# Designing a minibinder against a Streptomyces MmpS family membrane protein

Target sequence: MSLQTRRRSRGTLYLALGGLAVACLGFGGGLWAKDHTVWFKRLRGGNAWFLTYQGGAVGGQGQATAVRYRFNPDSFQPVHHIARLGRTPLPWSAHALVNTGEVARVEVAPDAHTVATCRILLDDVRVVAEGRSPAPGRPAVCQVTTSSTPEKWPR

Starting binder: SAHRSEAQLRLIREARAAVRRMLEELARERPGVRNVRDLALEIVREGKESQYLADLYSFIQRNFDLSPEDIVEVLEEVQELFREARRELAA

Backbone model:
């Protein structure tokens, strides 16, 4: 193998590596731009609702032995979870996503002598569901089925 | 929480910047909307704050390794933007 053959081989290698680097930069840049363009098109509202669940106690302060609430981890996937909290001071609140068309639900199970309350808020200001323990020690349950028209949400 | 690492703080800053950029792009695509404040006024007028916050939450969750609590912290700037717009429309 001559030195000339080795030099041509090195030149071919540099051109191949250069072509690969340009392709990788173009491919990676194109994928990034494509992902952001598709995401901007999806970011129009309508997939889910950013809600606030609240739990409270008549009298101002108390304890829940359990809090459970339904949420969707991702507005673009039709998968829901149930969050399960143990002993929780009242008042309590949390934000949660609920996909359009799915049920928003929170359950506040208080100490035996406590009357619990719950609320579901839209935009942190509009109460779309409200509930109260039927008796001390019994859970407060709030739910609403979401849709694209929040003035019509059934409970 | 109070014990965030420097890497987590950096991710929060990056997510905030990404959200600002997305809101600016959305504003540029709407006729008659000059900036993010005007966009917020339109979104509040349409009653869609919650829906845009949900989609932004999902964007952050998909693109940044942040906890749910940190994602909500990133969105506090957007929630404040909507509260300011709501106060303006109520006046």
């Amino acid at each position: 193998m001559s030195l000339q053959t080795r030099r041509r081989s090195r030149g071919t290698l540099y051109l191949a590596l250069g072509g690969l680097a340009v392709a990788c930069l173009g491919f990676g840049g194109g994928l990034w731009a494509k992902d952001h363009t598709v995401w901007f098109k999806r970011l129009r509202g309508g997939n889910a609702w950013f809600l606030t669940y609240q739990g409270g106690a008549v009298g101002g302060q108390g304890q829940a032995t359990a809090v459970r609430y339904r949420f969707n981890p991702d507005s673009f996937q039709p998968v829901h979870h149930i969050a399960r909290l143990g002993r929780t001071p009242l008042p309590w609140s949390a934000h949660a996503l609920v996909n359009t068309g799915e049920v928003a639900r929170v359950e506040v199970a208080p100490d035996a002598h406590t009357v619990a309350t719950c609320r579901i808020l839209l935009d942190d200001v509009r109460v779309v569901a409200e509930g109260r323990s039927p008796a001390p020690g019994r859970p407060a349950v709030c739910q609403v089925t979401t849709s694209s028209t929040p003035e019509k949400w059934p409970r | 929480s109070a014990h965030r690492s420097e890497a987590q703080l950096r991710l929060i800053r990056e997510a905030r910047a990404a959200v600002r950029r997305m809101l600016e792009e959305l504003a540029r695509e709407r006729p008659g909307v000059r900036n993010v404040r005007d966009l917020a006024l339109e979104i509040v007028r349409e009653g869609k704050e919650s829906q845009y916050l949900a989609d932004l939450y999902s964007f952050i969750q998909r693109n940044f390794d942040l906890s749910p609590e940190d994602i909500v912290e990133v969105l506090e700037e957007v929630q404040e933007l909507f509260r300011e717009a709501r106060r303006e429309l109520a006046a």

All structures and effects on binding described here come from a prediction model, not from laboratory measurement.

## Step 1: F59W+R62K

In the binder's third helix, Phe59 rests against target Trp39, and Arg62 forms a salt bridge with target Asp74. What do two conservative swaps do?

The variant is inferior to the starting design by the score. Trp59 adds target His36 and Lys62 keeps the bridge, but binder Tyr52 and Leu56 lose contacts. The larger ring may disturb the helix's seating, though neither mutation is tested alone.

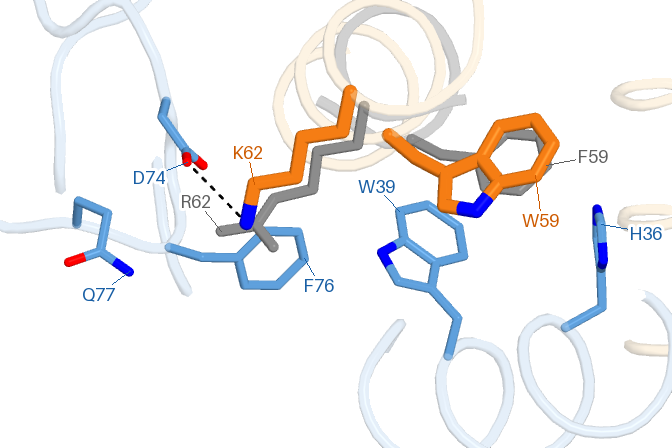
F59W+R62K near target His36, Trp39 and Asp74, with old side chains gray, new ones orange and target residues blue. In every panel, a dashed line is a polar contact in that particular model; the discussion ignores those that don't recur across predictions.

## Step 2: L75D+R86H

In the binder's fourth helix, Leu75 lies against target Phe50, while Arg86 grazes target Asp123. How does this pair fare?

Predicted binding is far weaker, and the model cannot place the binder reliably. The likelier culprit is Asp75, since burying a charge against an aromatic ring is costly, but His86 may contribute.

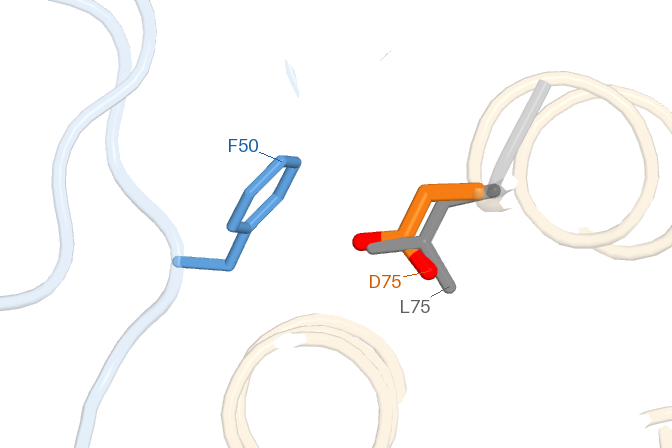
L75D beside target Phe50, with the variant overlaid on the earlier design's pose.

## Step 3: N63R

Binder Asn63, in the third helix, only brushes target Trp39. Does a longer, charged side chain help?

No, the variant is predicted to bind more weakly. Arg63 bridges to target Asp35 and leans on Trp39, but binder Leu26 loses target Leu43, and binder Tyr52 loses a hydrogen bond to the target backbone. The new bridge apparently does not repay those losses.

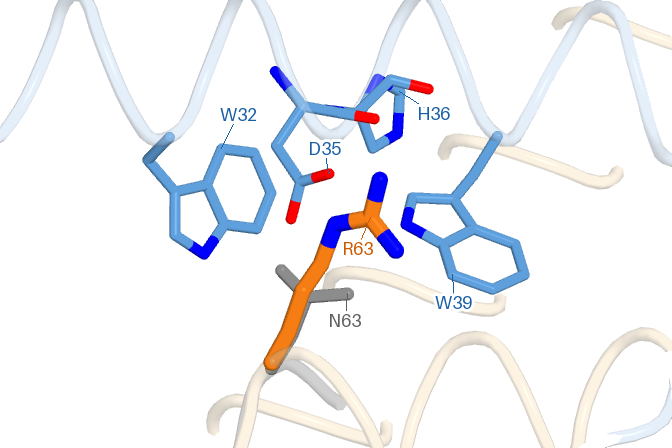
N63R among target Trp32, Asp35, His36 and Trp39.

## Step 4: E25R+A54S

Glu25, in the binder's first helix, touches target Phe40. Binder Ala54 nestles among target Ala48, Trp49, Phe50 and Leu97. What follows from changing both?

The score is about level. Arg25 finds no stable partner, and Ser54 keeps only Ala48, hydrogen-bonding to its backbone. The binder shifts, gaining hydrogen bonds to target Pro73 and Asp74 while its first helix loses packing, changes that may cancel.

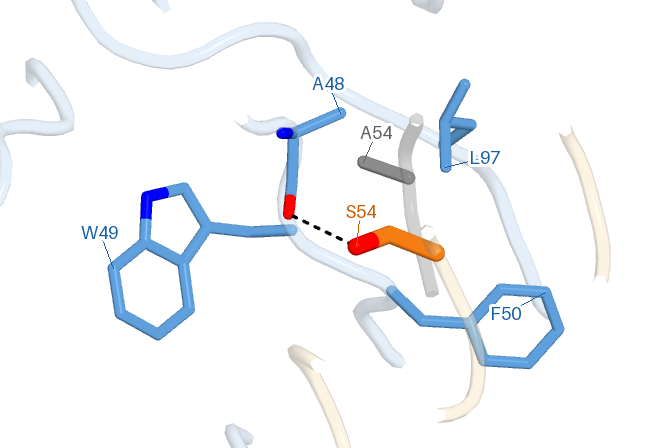
A54S among target Ala48, Trp49, Phe50 and Leu97.

## Step 5: Y57W+S58F

Binder Tyr57 lies against target Phe50 and Leu97, and binder Ser58 hydrogen-bonds to target Ser75 and touches Phe76. What do larger side chains do here?

They make the design inferior by the score. Trp57 keeps the same partners, while Phe58 trades the hydrogen bonds for packing on target Asp74, Ser75 and Leu97. The binder moves and its Tyr52 and Ala54 lose contacts, suggesting crowding.

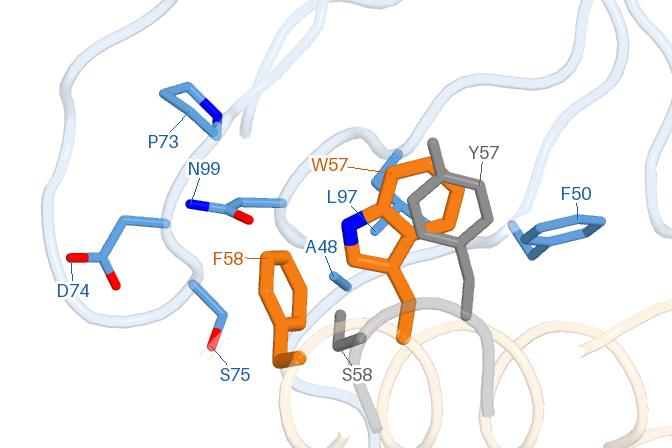
Y57W+S58F near target Phe50, Asp74, Ser75 and Leu97.

## Step 6: E49A

Glu49, early in the binder's third helix, sits close to target Asp123. What happens when it becomes alanine?

The variant is predicted to bind more tightly and becomes the running best. Ala49 hardly touches Asp123, but binder Arg86 now settles against that residue. Relief of repulsion between negative charges is the probable reason.

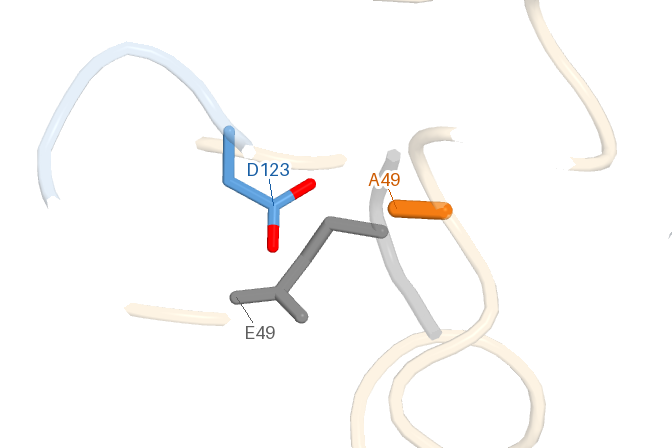
E49A beside target Asp123.

## Step 7: A49R

Binder Ala49 makes only glancing contact with target Asp123. Is a positive charge preferable?

By the score, arginine is inferior, so Ala49 stays. Arg49 does form a salt bridge with Asp123, but binder Arg86 loses its own bridge and packing there. The arginines seem to compete for one partner.

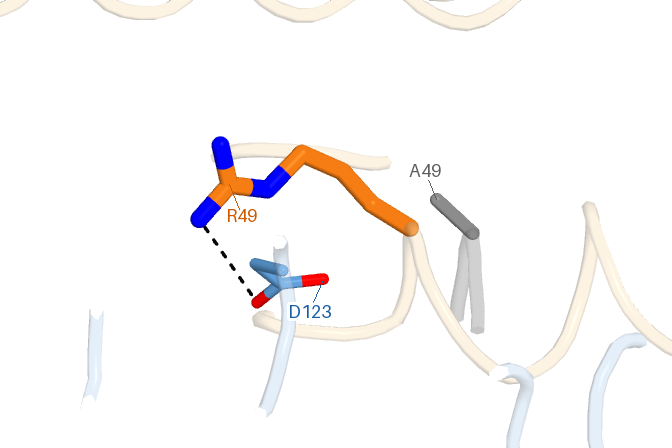
A49R beside target Asp123.

## Step 8: A54G+V72I

Binder Ala54 fits against target Ala48, Trp49, Phe50 and Leu97, while Val72, in the binder's fourth helix, touches target His95. What does shrinking one and enlarging the other do?

The pair is superior by the score and is carried forward. Gly54 only skims the target, and Ile72 reaches target Phe50. The binder shifts, bringing its first helix onto target Thr37 and Lys41 at the cost of some earlier contacts. Glycine may allow this reseating, or isoleucine may drive it.

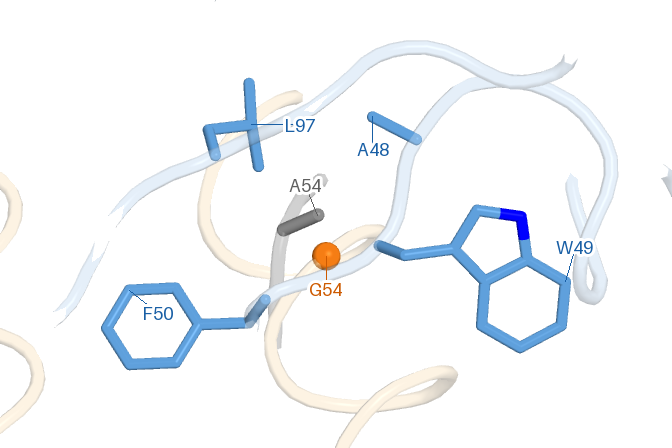
A54G among target Ala48, Trp49, Phe50 and Leu97.

## Step 9: Y57H+S58H

Binder Tyr57 now hydrogen-bonds to the backbone of target Pro73 and touches Leu97. Binder Ser58 still engages target Ser75 and Phe76. Can histidines do these jobs?

The variant is predicted to bind far more weakly. His57 keeps Leu97 but loses the bond to Pro73. His58 retains its partners and adds target Leu43, yet binder Asp55 and Gln61 lose hydrogen bonds. A shorter reach at 57 and extra bulk at 58 could both be responsible.

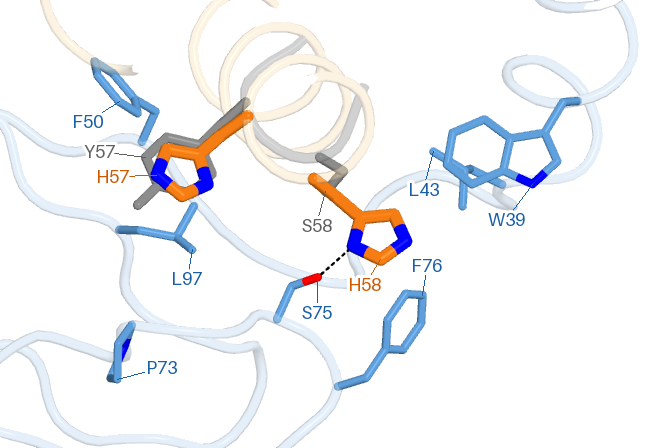
Y57H+S58H near target Leu43, Pro73, Ser75, Phe76 and Leu97.

## Step 10: R62L+V74I

In the current pose, binder Arg62 lies against target Trp39 without its original salt bridge. Binder Val74 has no lasting target contact. What do leucine and isoleucine bring?

Predicted binding is tighter, making this the running best. Leu62 touches both target Trp39 and Phe76, an aromatic setting that plausibly suits a nonpolar side chain. Ile74 also stays off the target, though an indirect contribution cannot be excluded.

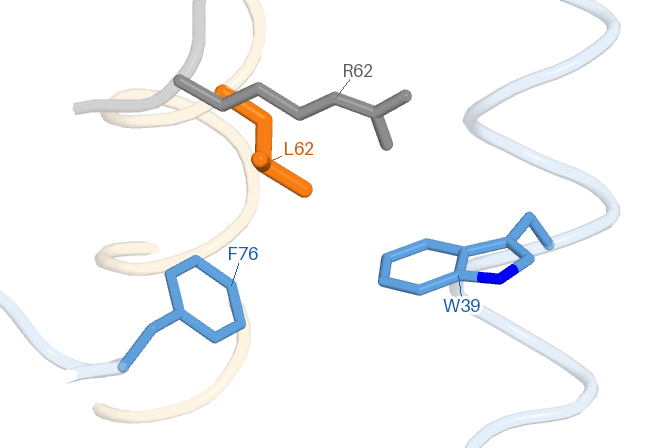
R62L beside target Trp39 and Phe76.

## Step 11: M22K+Q61I

Met22, in the binder's first helix, contacts target Thr37 and Phe40. Binder Gln61 hydrogen-bonds to target Asp74 and Ser75 and touches Phe76. How much do they matter?

The score barely moves, and the running best stands. Lys22 has no consistent contact, and Ile61 keeps only Phe76. The binder shifts and its fourth helix gains contacts with target Phe71 and His95, which may compensate.

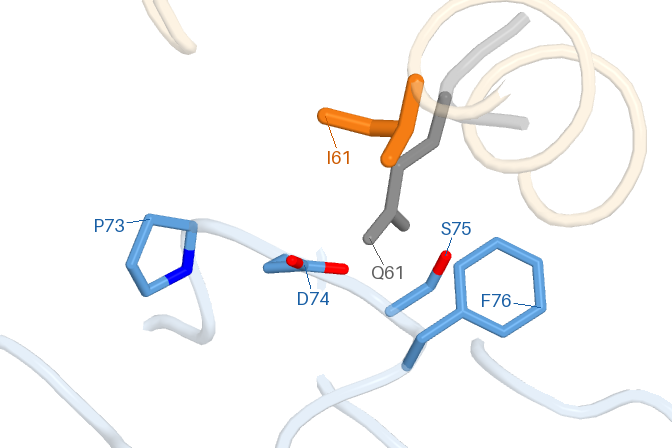
Q61I near target Pro73, Asp74, Ser75 and Phe76.

## Step 12: S58G+Q61A

Binder Ser58 and Gln61 both hydrogen-bond to target Ser75 and touch Phe76, and Gln61 also bonds to Asp74. What if both are trimmed?

The result is inferior by the score. Gly58 scarcely reaches the target, Ala61 has no stable partner, and binder Tyr57 loses its packing on Ser75. Together the mutations probably leave too little holding this target loop.

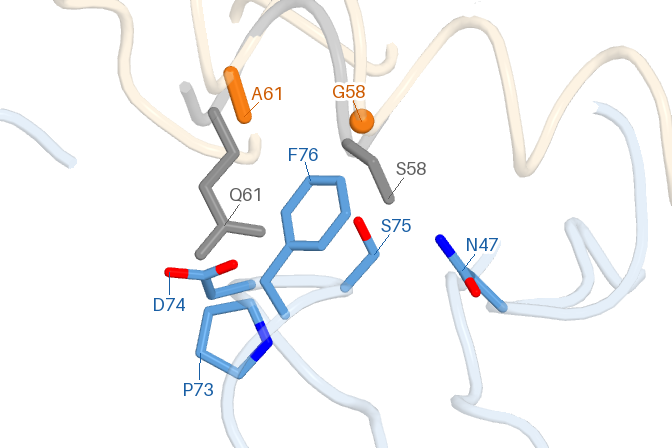
S58G+Q61A near target Asp74, Ser75 and Phe76.

## Step 13: M22V+L56Q

Binder Met22 and Leu56 both press on target Phe40, with Met22 also reaching Thr37. How do valine and glutamine compare?

Predicted binding is essentially unchanged, and neither mutation is kept. Val22 holds on to Phe40 alone, while Gln56 just grazes it. Other binder residues also cover that ring, which may explain the tolerance.

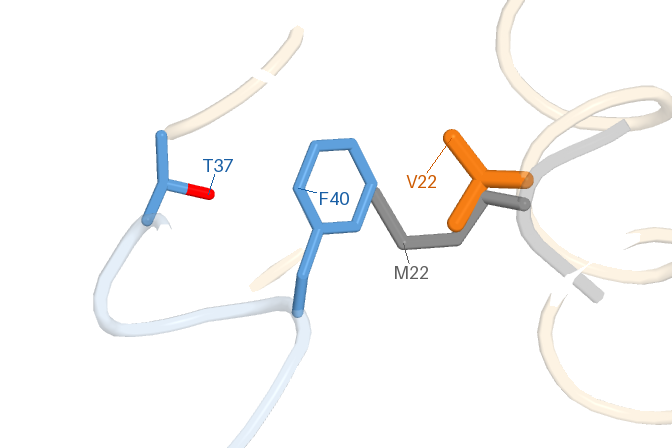
M22V near target Thr37 and Phe40.

## Step 14: G47E+L62S

Gly47, in a binder loop, lightly touches target Asp123, and binder Leu62 rests on target Trp39 and Phe76. What do polar replacements do?

The variant roughly ties the running best, which is retained. Glu47 remains peripheral, and Ser62 keeps only Trp39. Binder Gln51, Asp55 and Phe59 gain contacts, perhaps offsetting the loss. Leucine at 62 therefore does not look essential.

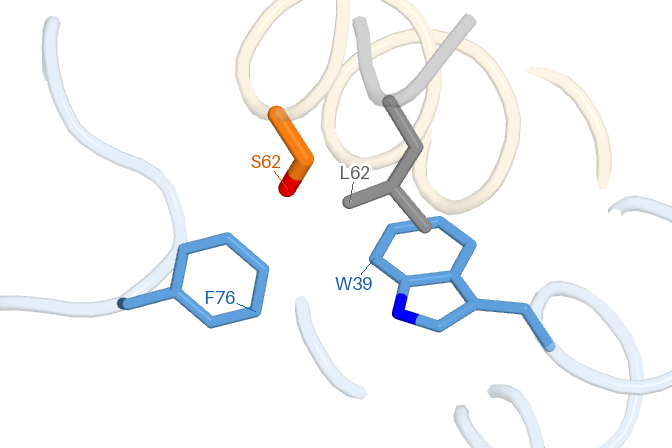
L62S beside target Trp39 and Phe76.

## Step 15: M22T+Q61Y

Binder Met22 touches target Thr37 and Phe40, while binder Gln61 engages target Asp74, Ser75 and Phe76. Can threonine and tyrosine stand in?

The variant is predicted to bind more weakly. Thr22 keeps only Phe40. Tyr61 retains Asp74 and Phe76 but loses the bonds to Ser75, and binder Tyr57 loses its packing there. Since Ile61 also gave up those bonds without a net penalty, the contacts do not fully explain this result.

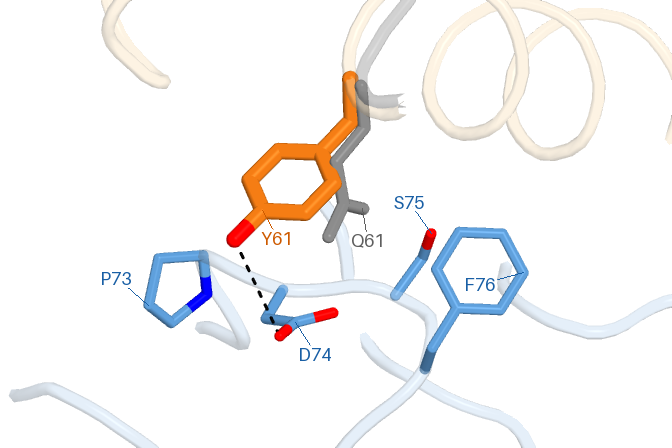
Q61Y near target Pro73, Asp74, Ser75 and Phe76.

## What this target wants from a binder

The overall best comes from step 10 and carries E49A+A54G+R62L+V72I+V74I. It is far superior to the start by the score, with a confidently predicted interface.

Final binder: SAHRSEAQLRLIREARAAVRRMLEELARERPGVRNVRDLALEIVREGKASQYLGDLYSFIQLNFDLSPEDIIEILEEVQELFREARRELAA

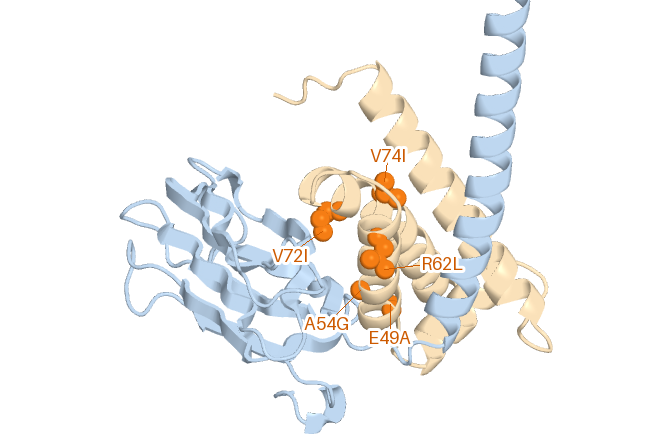
The final complex, with the target pale blue, the binder pale orange and the side chains that differ from the start as orange spheres.

The predictions favor nonpolar cover for the target's exposed aromatic rings. Binder Leu53, Ile72 and Leu75 surround target Phe50; binder Met22, Leu26, Leu56 and Phe59 meet target Phe40; and binder Leu62 touches target Trp39 and Phe76. Positions 22, 56 and 62 appear fairly forgiving, whereas a charge at 75 looks risky.

Polar anchors complete the modelled interface. Binder Ser50 pairs its backbone with that of target Phe50, and binder Gln79, Arg83 and Arg86 engage target His95, Asp123 and Asp124. At the target loop from Pro73 to Phe76, the predictions favor a long hydrogen-bonding aromatic at binder position 57 and a small polar residue at 58, supported by the more replaceable Gln61. Every variant replacing Ser58 is inferior by the score, although each carries a second mutation.

Finally, the predictions favor a small, neutral residue at binder position 49 and little bulk at 54. They argue against either charge at 49, large rings at 58, and new salt bridges, such as that of binder Arg63, that come at the expense of existing contacts.